# Antibody Fv variants against GreA

The surface covered by this binder lay on transcription elongation factor GreA from Dehalococcoides mccartyi. It spanned helical faces where leucine and tyrosine sat among charged side chains, a short strand, and nearby loops including the N-terminus.

Target sequence: MVEKIPMTASGYKKLEDELSTLKVKRIDVIEEMRLAAMDKDMRENAPYHAAKEQRGQIEGRIKEIEHELKYADVSEYTDTNTSKVNMGSTVKLRDPKNGECCTYTLVSPKEIEPLKGKISASSPIGKAVFNRNKGEQIEIEVPSGTLQYIIEDISF

Starting Fv, heavy and light variable domains: VH: EVQLVQSGAEVKKPGESLKISCKGSGYTFTNYWIGWVRQMPGKGLEWMGYIYPGDSETRYSPSFQGQVTISADKSISTAYLQWSSLKASDTAMYYCAKQRYSQRPFDYWGQGTLVTVSS VL: DIVMTQSPDSLAVSLGERATINCKSSQSVLYSSNDKNYLAWYQQKPGQPPKLLIYAASTRESGVPDRFSGSGSGTDFTLTISSLQAEDVAVYYCQQYYSTPYTFGQGTKVEIK

Here is the predicted structure of the unmutated complex.
């Protein structure tokens, strides 16, 4: 099975830009480590240890981004397909019991901002709404039970 | 502008080795899969496999597994298709092509490399 | 492997008339999670590499004339040229990119009648 990582074109571009920046930073950090390693007393070499930790974070992030770009399934929407929830869609969910609404936007993994309602397609809410139409009732499994919502509106 | 420029035509004898090349420019070479497609004379298109130059992950069609080697040198933005021992049945046009994203078809193609293997 | 079968093998159409090419896959190329068909159409003129026309069954590649359209879903797909032009004489291939190994149809040669 081929892995497919949903994202928007803007999300893909942001990952490309971040990767380019990180590769430049990696070069700088490797040079910092080289210069710091010229100190023969490694036990008290705080600059070396700080640079080594920063390099590890940069390398880890680079690998993560490369994986996401490698398997990216970039949204083919052209702002004209609002009949079904897809990547980049904003969905308005209504609780049928009390009429309260909440709004979520499906974004790529790097654009996730849960407090602003930007969620992934793989989150419980994202999975429940993906590829659904306006007016459909959905169920979301949470530790406290099953939540029911109606897709009130889909926009982009 | 995105370009894929392939190495020139080859005339070979059975049993000889061959490595043909595909140089990508106008884009970040390591971020996109590059595939190889065979077209035998008068025949259709056959996907041979592809490579992700960023980490050298390579996937082959079962028909070509063990028959060819796909590789890349990201330092010079170049992908390769290689035979250790050519057969007359390897006579074909060989195209390289890139995917814009891994979940899209090939949107840019090289000009092709004609390989002729005759005894 | 997903086998792609085109029909007809060749097609002669009068200038300005409609050309219709069919493609059938041995397995569905519709990915149910996103409702997307992973099917492409290519045009290949003599002595030239293939050119991408349509992807995702119905999405026209940038710069492709609007007389080219794709339709269908699952296993049955159609490329339509609404008004054949002289420059449309070529071999047309469908291709699935749903799963590796990617596979092409055998091709359909389109000629002026």
């Amino acid at each position: 099975m081929v892995e497919k990582i949903p994202m928007t074109a803007s999300g893909y571009k942001k990952l490309e830009d971040e990767l380019s920046t990180l590769k430049v930073k990696r070069i700088d950090v490797i040079e910092e480590m080289r210069l710091a390693a010229m100190d023969k007393d490694m036990r008290e070499n705080a600059p070396y240890h700080a640079a080594k930790e920063q390099r590890g974070q940069i390398e880890g992030r680079i690998k993560e981004i490369e994986h996401e770009l490698k398997y990216a399934d970039v949204s083919e929407y052209t702002d004209t397909n609002t009949s079904k929830v897809n990547m980049g869609s904003t969905v308005k969910l209504r609780d049928p019991k009390n009429g309260e609404c909440c709004t979520y936007t499906l974004v790529s993994p790097k654009e996730i901002e849960p407090l602003k309602g930007k969620i992934s397609a793989s989150s419980p809410i994202g999975k429940a709404v993906f590829n659904r139409n306006k007016g459909e009732q959905i169920e979301i499994e949470v530790p406290s039970g099953t939540l029911q919502y109606i897709i009130e509106d889909i926009s982009f | 502008e995105v370009q894929l420029v392939q190495s020139g035509a080859e005339v070979k004898k059975p049993g000889e080795s061959l490595k043909i090349s595909c140089k990508g420019s106008g884009y970040t070479f390591t971020n996109y899969w590059i595939g190889w497609v065979r077209q035998m004379p008068g025949k259709g298109l056959e996907w041979m496999g592809y490579i992700y130059p960023g980490d050298s992950e390579t996937r082959y069609s079962p028909s070509f597994q063990g028959q060819v080697t796909i590789s890349a040198d990201k330092s010079i933005s170049t992908a390769y298709l290689q035979w250790s021992s050519l057969k007359a049945s390897d006579t074909a046009m060989y195209y390289c092509a890139k995917q814009r994203y891994s979940q899209r078809p090939f949107d840019y193609w090289g000009q092709g490399t004609l390989v002729t293997v005759s005894s | 492997d997903i086998v792609m079968t085109q029909s007809p093998d060749s097609l002669a159409v009068s200038l300005g008339e409609r050309a219709t090419i069919n493609c059938k896959s041995s397995q569905s190329v519709l990915y149910s999670s996103n409702d997307k068909n992973y099917l492409a159409w290519y045009q290949q003129k003599p002595g030239q590499p293939p050119k991408l026309l349509i992807y995702a069954a119905s999405t026209r590649e940038s710069g492709v004339p609007d007389r080219f359209s794709g339709s269908g879903s699952g296993t049955d797909f159609t490329l339509t040229i609404s008004s054949l032009q002289a420059e449309d004489v070529a071999v047309y291939y469908c291709q699935q990119y749903y799963s590796t190994p990617y596979t092409f149809g055998q091709g359909t040669k389109v000629e002026i009648k």

Binder residues carry the prefix H: or L: and are numbered sequentially along each chain, not by an antibody scheme. Target residues have no prefix. All structures and binding outcomes were computed, so experiments might show something different.

## Around CDR-H3 and CDR-H2

Trial 1 made the replacement H:Q103Y, exchanging a flexible amide in CDR-H3 for an aromatic ring. The starting design could not be placed reliably on the target, so the glutamine's contacts were unknown. The predicted verdict was an impaired binder. The variant had no dependable placement either, leaving no contacts to explain the result, and the start remained the best design so far.

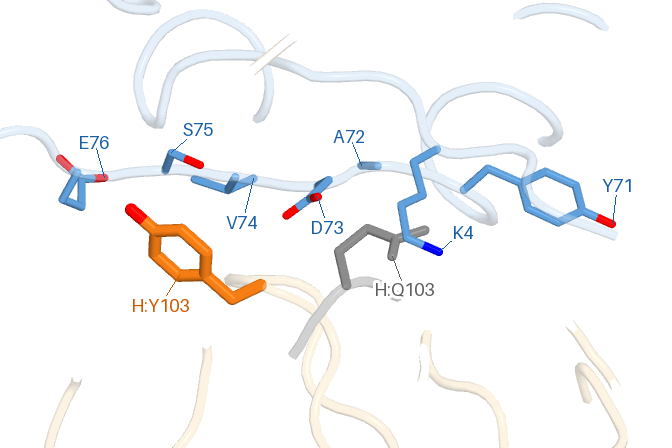
Close-up of H:Q103Y, with the old side chain in gray, the new one in orange, and target residues K4 and Y71 through E76 in blue. Only one of the repeated predictions is pictured each time, with dashes for its possible hydrogen bonds; the discussion ignores those that don't recur across predictions.

Trial 2 enlarged an aromatic residue in CDR-H2 with H:Y52W. The tyrosine's partners were likewise unknown. With this replacement, the Fv was predicted to bind slightly more strongly. It now took a well-defined position, with H:W52 resting against L69 and K70. The broader indole ring probably covered more of the leucine and the lysine's hydrocarbon stem. H:Y52W was carried forward.

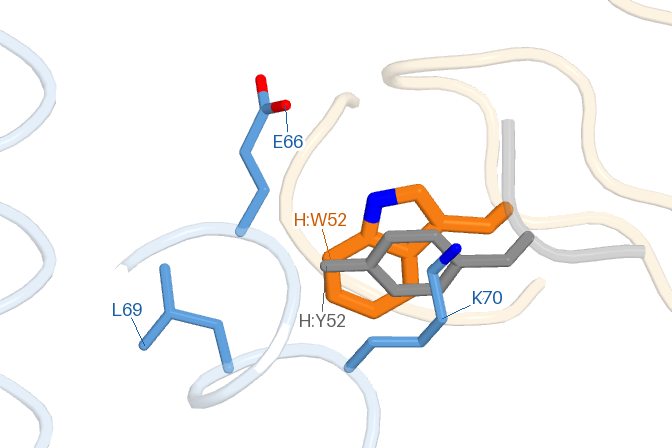
H:Y52W with target residues E66, L69 and K70.

Trial 3 tested H:D55N in CDR-H2, where the aspartate formed a salt bridge with K70. In the model, this variant looked like a worse binder than the best design so far. Its placement became uncertain, and it was set aside. Asparagine has nearly the shape of aspartate but no charge, which suggested that attraction to K70 mattered here.

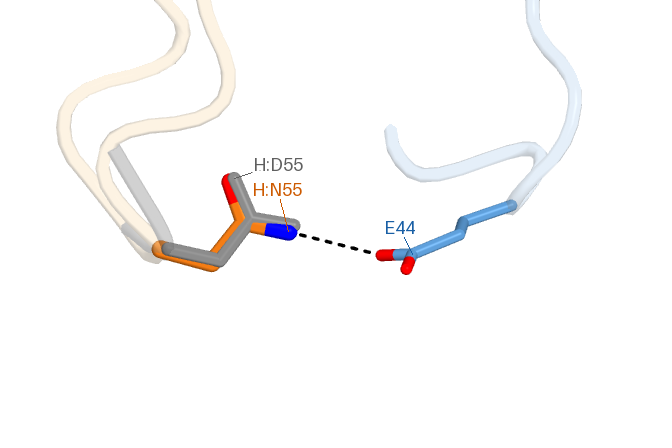
H:D55N with target residue E44, the previous binder overlaid on the new pose.

Trial 4 combined a return to tyrosine with a CDR-L1 replacement, H:W52Y/L:Y31S. H:W52 had lain against L69 and K70, and L:Y31 against K4. The predicted effect was that binding got weaker. No reliable arrangement emerged, and neither replacement was kept. Both reduced the aromatic surface available for packing. The reversal at H:52 fitted trial 2, but the share due to L:Y31S could not be separated.

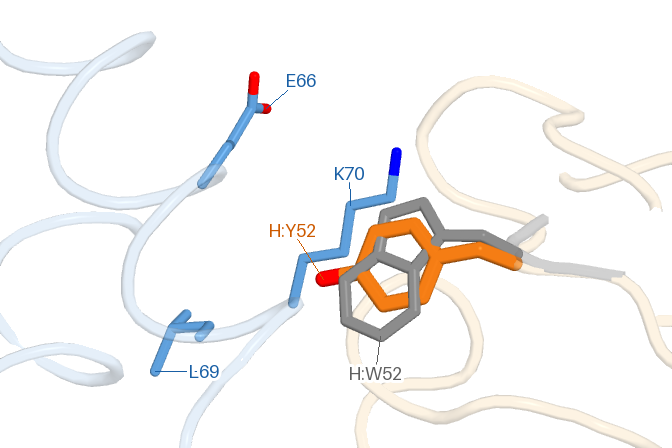
H:W52Y with target residues E66, L69 and K70, the previous binder overlaid on the new pose.

Trial 5 introduced H:W33Q/H:Q103S. In CDR-H1, H:W33 had leaned on K70 and hydrogen-bonded to its backbone. H:Q103 had hydrogen-bonded to K4 and the E3 backbone, touched A72 and D73, and shared a backbone-to-backbone hydrogen bond with A72.

The computed verdict was an impaired binder, and the pair was dropped. The new contacts could not be assigned with confidence. Losing the indole beside K70 or the glutamine's reach could each have contributed.

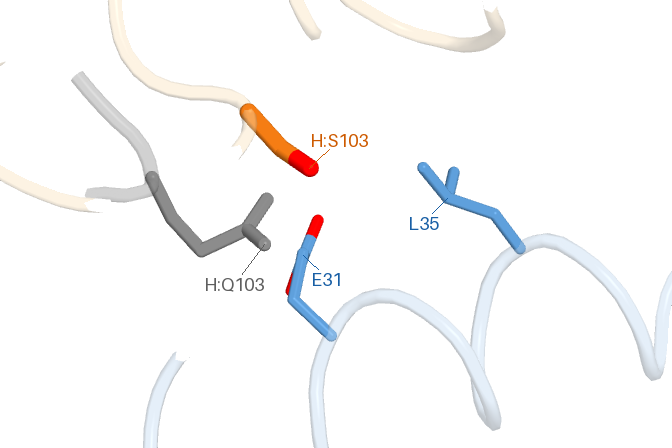
H:Q103S with target residues E31 and L35, the previous binder overlaid on the new pose.

Trial 6 shortened two side chains by one methylene each with H:E57D/H:Q103N. In CDR-H2, H:E57 had lain against K70 and formed a salt bridge with it, while H:Q103 had spanned E3, K4, A72 and D73. Edited this way, the Fv was predicted to bind far more strongly, and both replacements were carried forward.

H:D57 kept the packing and salt bridge with K70. H:N103 settled against D73, hydrogen-bonding to it and to the V74 backbone. Its neighbour H:S102 took over the bonds to K4 and the A72 backbone while letting go of K70. The salt bridge from L:K36 to D73 was lost, and H:D55 came near the similarly charged E66. The shorter side chains may have let the loops fit the helix and strand better, though neither replacement was tested alone.

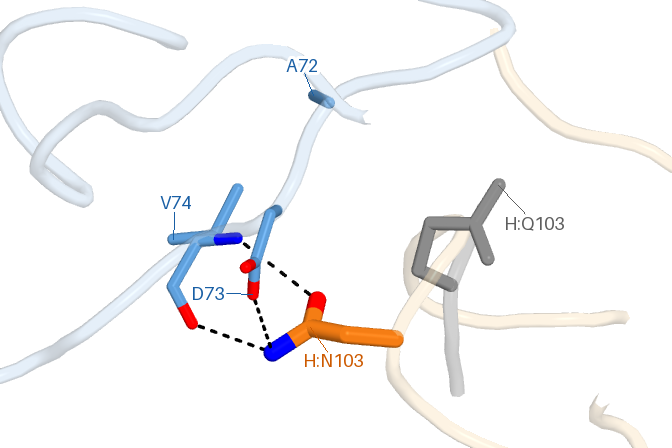
H:Q103N with target residues A72, D73 and V74, the previous binder overlaid on the new pose.

Trial 7 lengthened the CDR-H2 acids with H:D55E/H:D57E. Each aspartate had formed a salt bridge with K70, and H:D55 also sat near E66. The modelled variant looked like a far worse binder than the best design so far and was not kept. It had no trustworthy position on the target. Since the charges were unchanged, side-chain length probably mattered around K70.

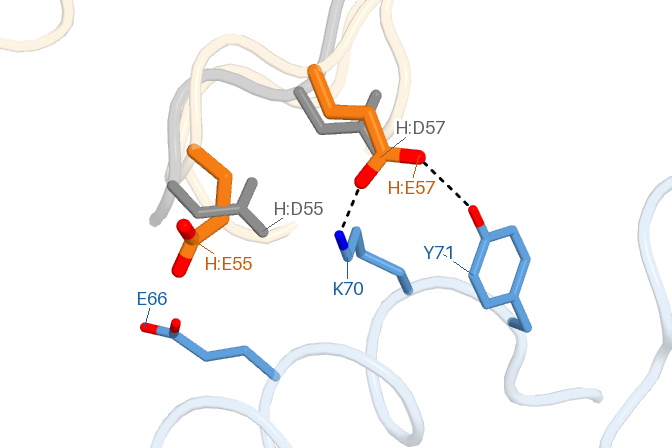
H:D55E/H:D57E with target residues E66, K70 and Y71.

Trial 8 made H:G54F/H:D57E in the same loop. H:G54 had only grazed E66, while H:D57 had paired with K70. The expected effect was that binding got far weaker. The placement was again unresolved, and the variant was dropped. Phenylalanine may have crowded the loop or disfavoured a backbone shape open to glycine. This trial and the previous one shared H:D57E, which cast suspicion on the longer acid without isolating it.

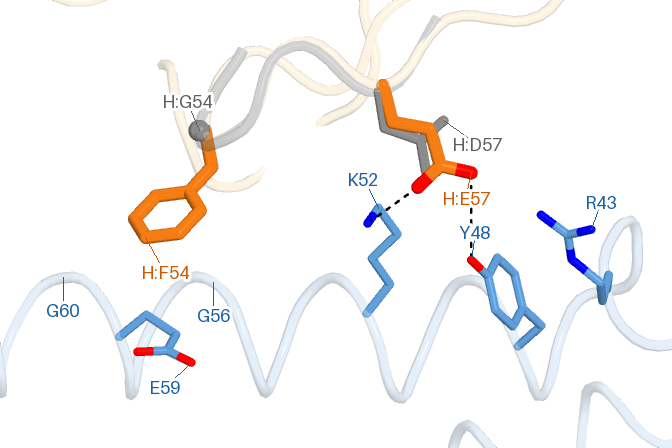
H:G54F/H:D57E with target residues including R43, Y48, K52 and E59, the previous binder overlaid on the new pose.

## The heavy-chain loops along the helices

Trial 9 tested H:N31V/L:S99V. In CDR-H1, H:N31 had hydrogen-bonded to E16, touched E16 and L69, and bonded to Y12 through its own backbone. L:S99 in CDR-L3 had no consistent partner on the target. The predicted verdict was an impaired binder, so neither valine was retained.

The Fv shifted. H:V31 kept the backbone bond to Y12 and lay against E66 and L69, while H:T28 engaged E16 in its place. Hydrogen bonds from H:W33 to the K70 backbone and from H:R59 to Y71 disappeared. Valine's side chain cannot hydrogen-bond to E16, which may have prompted the shift. L:V99 made no lasting contact, although an indirect effect remained possible.

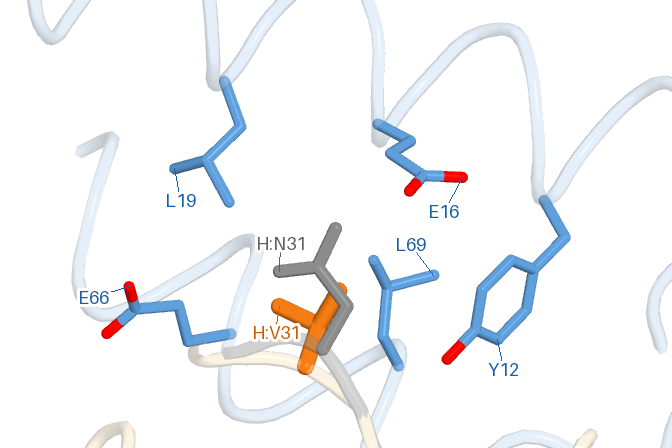
H:N31V with target residues Y12, E16, L19, E66 and L69.

Trial 10 made the single replacement H:D57S, at the aspartate that rested on K70 and paired with its charge. With serine there, the Fv was predicted to bind far less strongly. It could no longer be positioned reliably, and H:D57 stayed. A short, neutral serine cannot form the salt bridge, so this position, like H:55, appeared to need its negative charge.

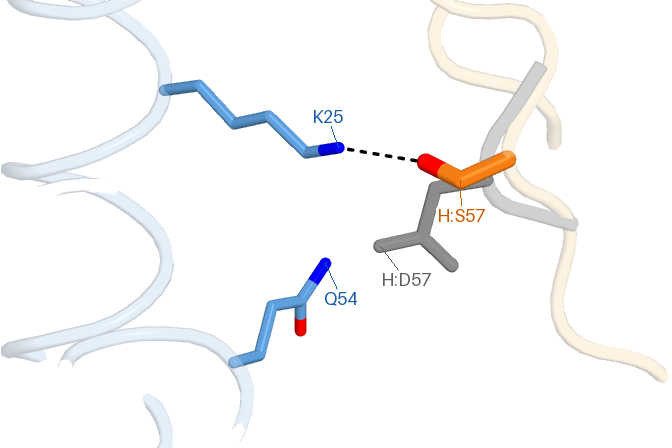
H:D57S with target residues K25 and Q54, the previous binder overlaid on the new pose.

Trial 11 changed adjacent CDR-H1 residues with H:N31K/H:Y32V. H:N31 had contacted Y12, E16 and L69, and H:Y32 had packed against Y12. By prediction, the variant looked like a far worse binder than the best design so far, and it was set aside.

H:K31 formed a salt bridge with E16, but H:V32 had no stable contact and the Fv moved. H:W33 lost its bond to the K70 backbone and H:W52 left L69, while H:D57 and H:R100 gained hydrogen bonds to Y71 and Y12, respectively. The new polar contacts apparently did not repay the lost aromatic packing.

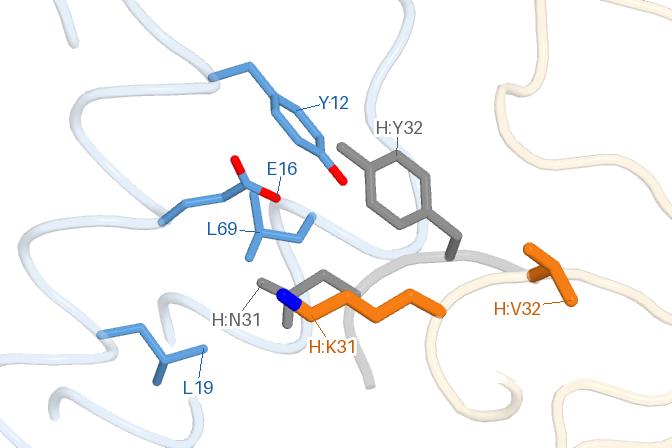
H:N31K/H:Y32V with target residues Y12, E16, L19 and L69.

## CDR-H1 and the light-chain loops

Trial 12 introduced H:N31T/L:A56W. H:N31 again started in contact with Y12, E16 and L69, whereas L:A56 in CDR-L2 had no regular contact with the target. The predicted effect was that binding got stronger, and both replacements were carried forward.

H:T31 preserved the asparagine's contacts, including the hydrogen bond to E16, and L:W56 packed against E76. H:S102 traded its bond to the A72 backbone for one to the K70 backbone. H:R59 and H:K74 approached the like charges of K70 and K23, respectively. Threonine resembles valine in shape but offers a hydroxyl, which plausibly suited E16, and tryptophan added surface beyond alanine's reach. Either or both could have supplied the gain.

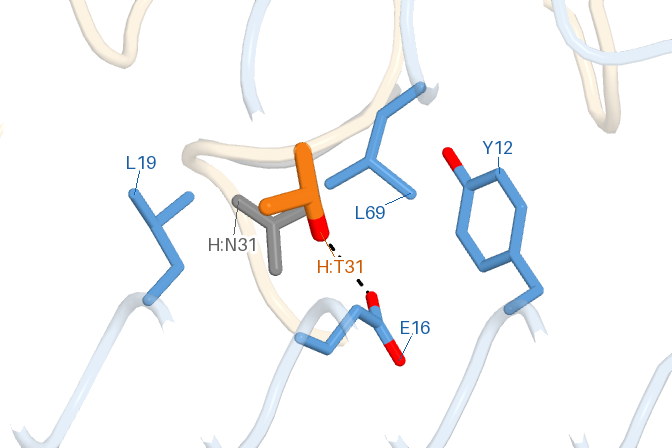
H:N31T with target residues Y12, E16, L19 and L69.

Trial 13 placed an acid in CDR-L1 with L:S33D, where the serine had no persistent target contact. The computed verdict was an impaired binder, and the serine was kept. L:D33 sat close to the negatively charged E3, and H:N103 no longer packed against V74. Repulsion from E3 may have outweighed new hydrogen bonds from L:N34 and L:D35 to N131 and from H:S102 to the A72 backbone.

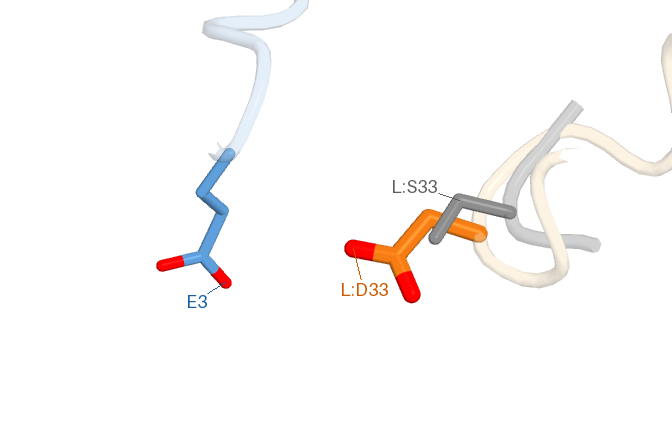
L:S33D with target residue E3.

Trial 14 tested L:Y31Q. The tyrosine had covered M1 and K4 and hydrogen-bonded to the K4 backbone. With glutamine in its place, the Fv was predicted to bind less strongly, and the replacement was dropped.

L:Q31 only brushed K4. Hydrogen bonds from H:S102 to K4 and from H:W33 to the K70 backbone were lost, although contacts appeared with A72, E76 and N131. The ring probably gave the target's N-terminal segment a broad surface that a flexible amide could not provide.

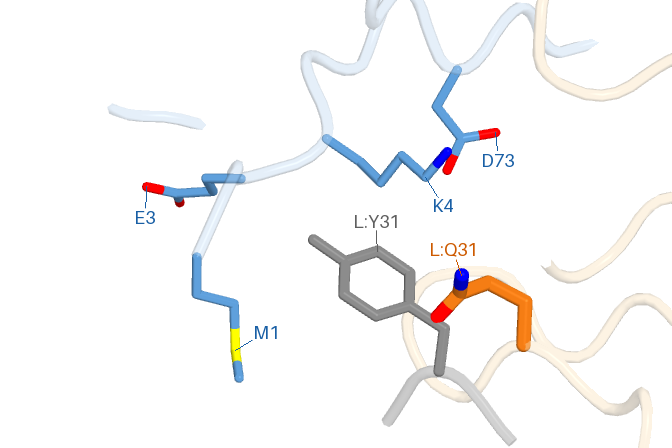
L:Y31Q with target residues M1, E3, K4 and D73.

## The whole interface

The best design overall came from trial 12. It carried H:N31T/H:Y52W/H:E57D/H:Q103N/L:A56W, had a confidently modelled interface, and was predicted to be a far better binder than the start.

Final sequence: VH: EVQLVQSGAEVKKPGESLKISCKGSGYTFTTYWIGWVRQMPGKGLEWMGYIWPGDSDTRYSPSFQGQVTISADKSISTAYLQWSSLKASDTAMYYCAKQRYSNRPFDYWGQGTLVTVSS VL: DIVMTQSPDSLAVSLGERATINCKSSQSVLYSSNDKNYLAWYQQKPGQPPKLLIYWASTRESGVPDRFSGSGSGTDFTLTISSLQAEDVAVYYCQQYYSTPYTFGQGTKVEIK

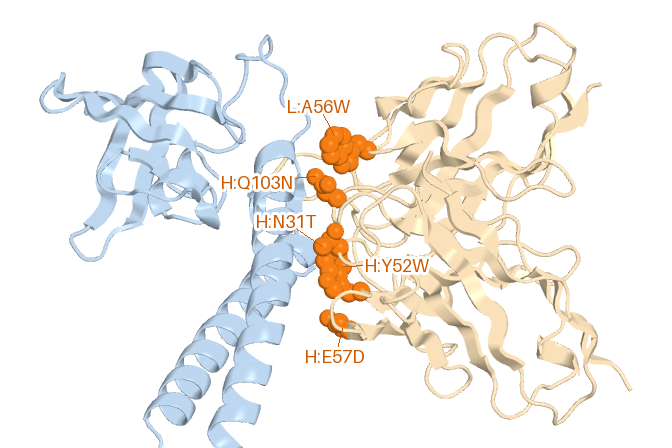
The final complex, with the target in pale blue, the binder in pale orange, and side chains that differ from the start as orange spheres.

The predictions favoured a binder that surrounded K70 with aromatic rings and short acids. H:W33 and H:W52 supplied the packing, with H:W52 also covering L69, while H:D55 and H:D57 supplied the charge. Facing Y12 and E16, they favoured a small hydrogen-bonding residue at H:31 beside an aromatic H:Y32. Along the strand, the compact amide H:N103 engaged D73 and V74. On the light chain, L:Y31 covered M1 and K4, and L:W56 reached E76. Support for H:T31, H:Y32, H:W33, H:N103 and L:W56 came only from paired replacements, so their individual value was less certain.

The predictions argued against neutralising either CDR-H2 aspartate, lengthening both, removing the ring at L:31, or placing an acid at L:33 near E3. Tyrosine at H:103 was disfavoured in the starting design, and variants with phenylalanine at H:54, or valine or lysine at H:31, also fared worse in the combinations tried. Variants that gained polar contacts while giving up established aromatic packing were predicted to bind more weakly.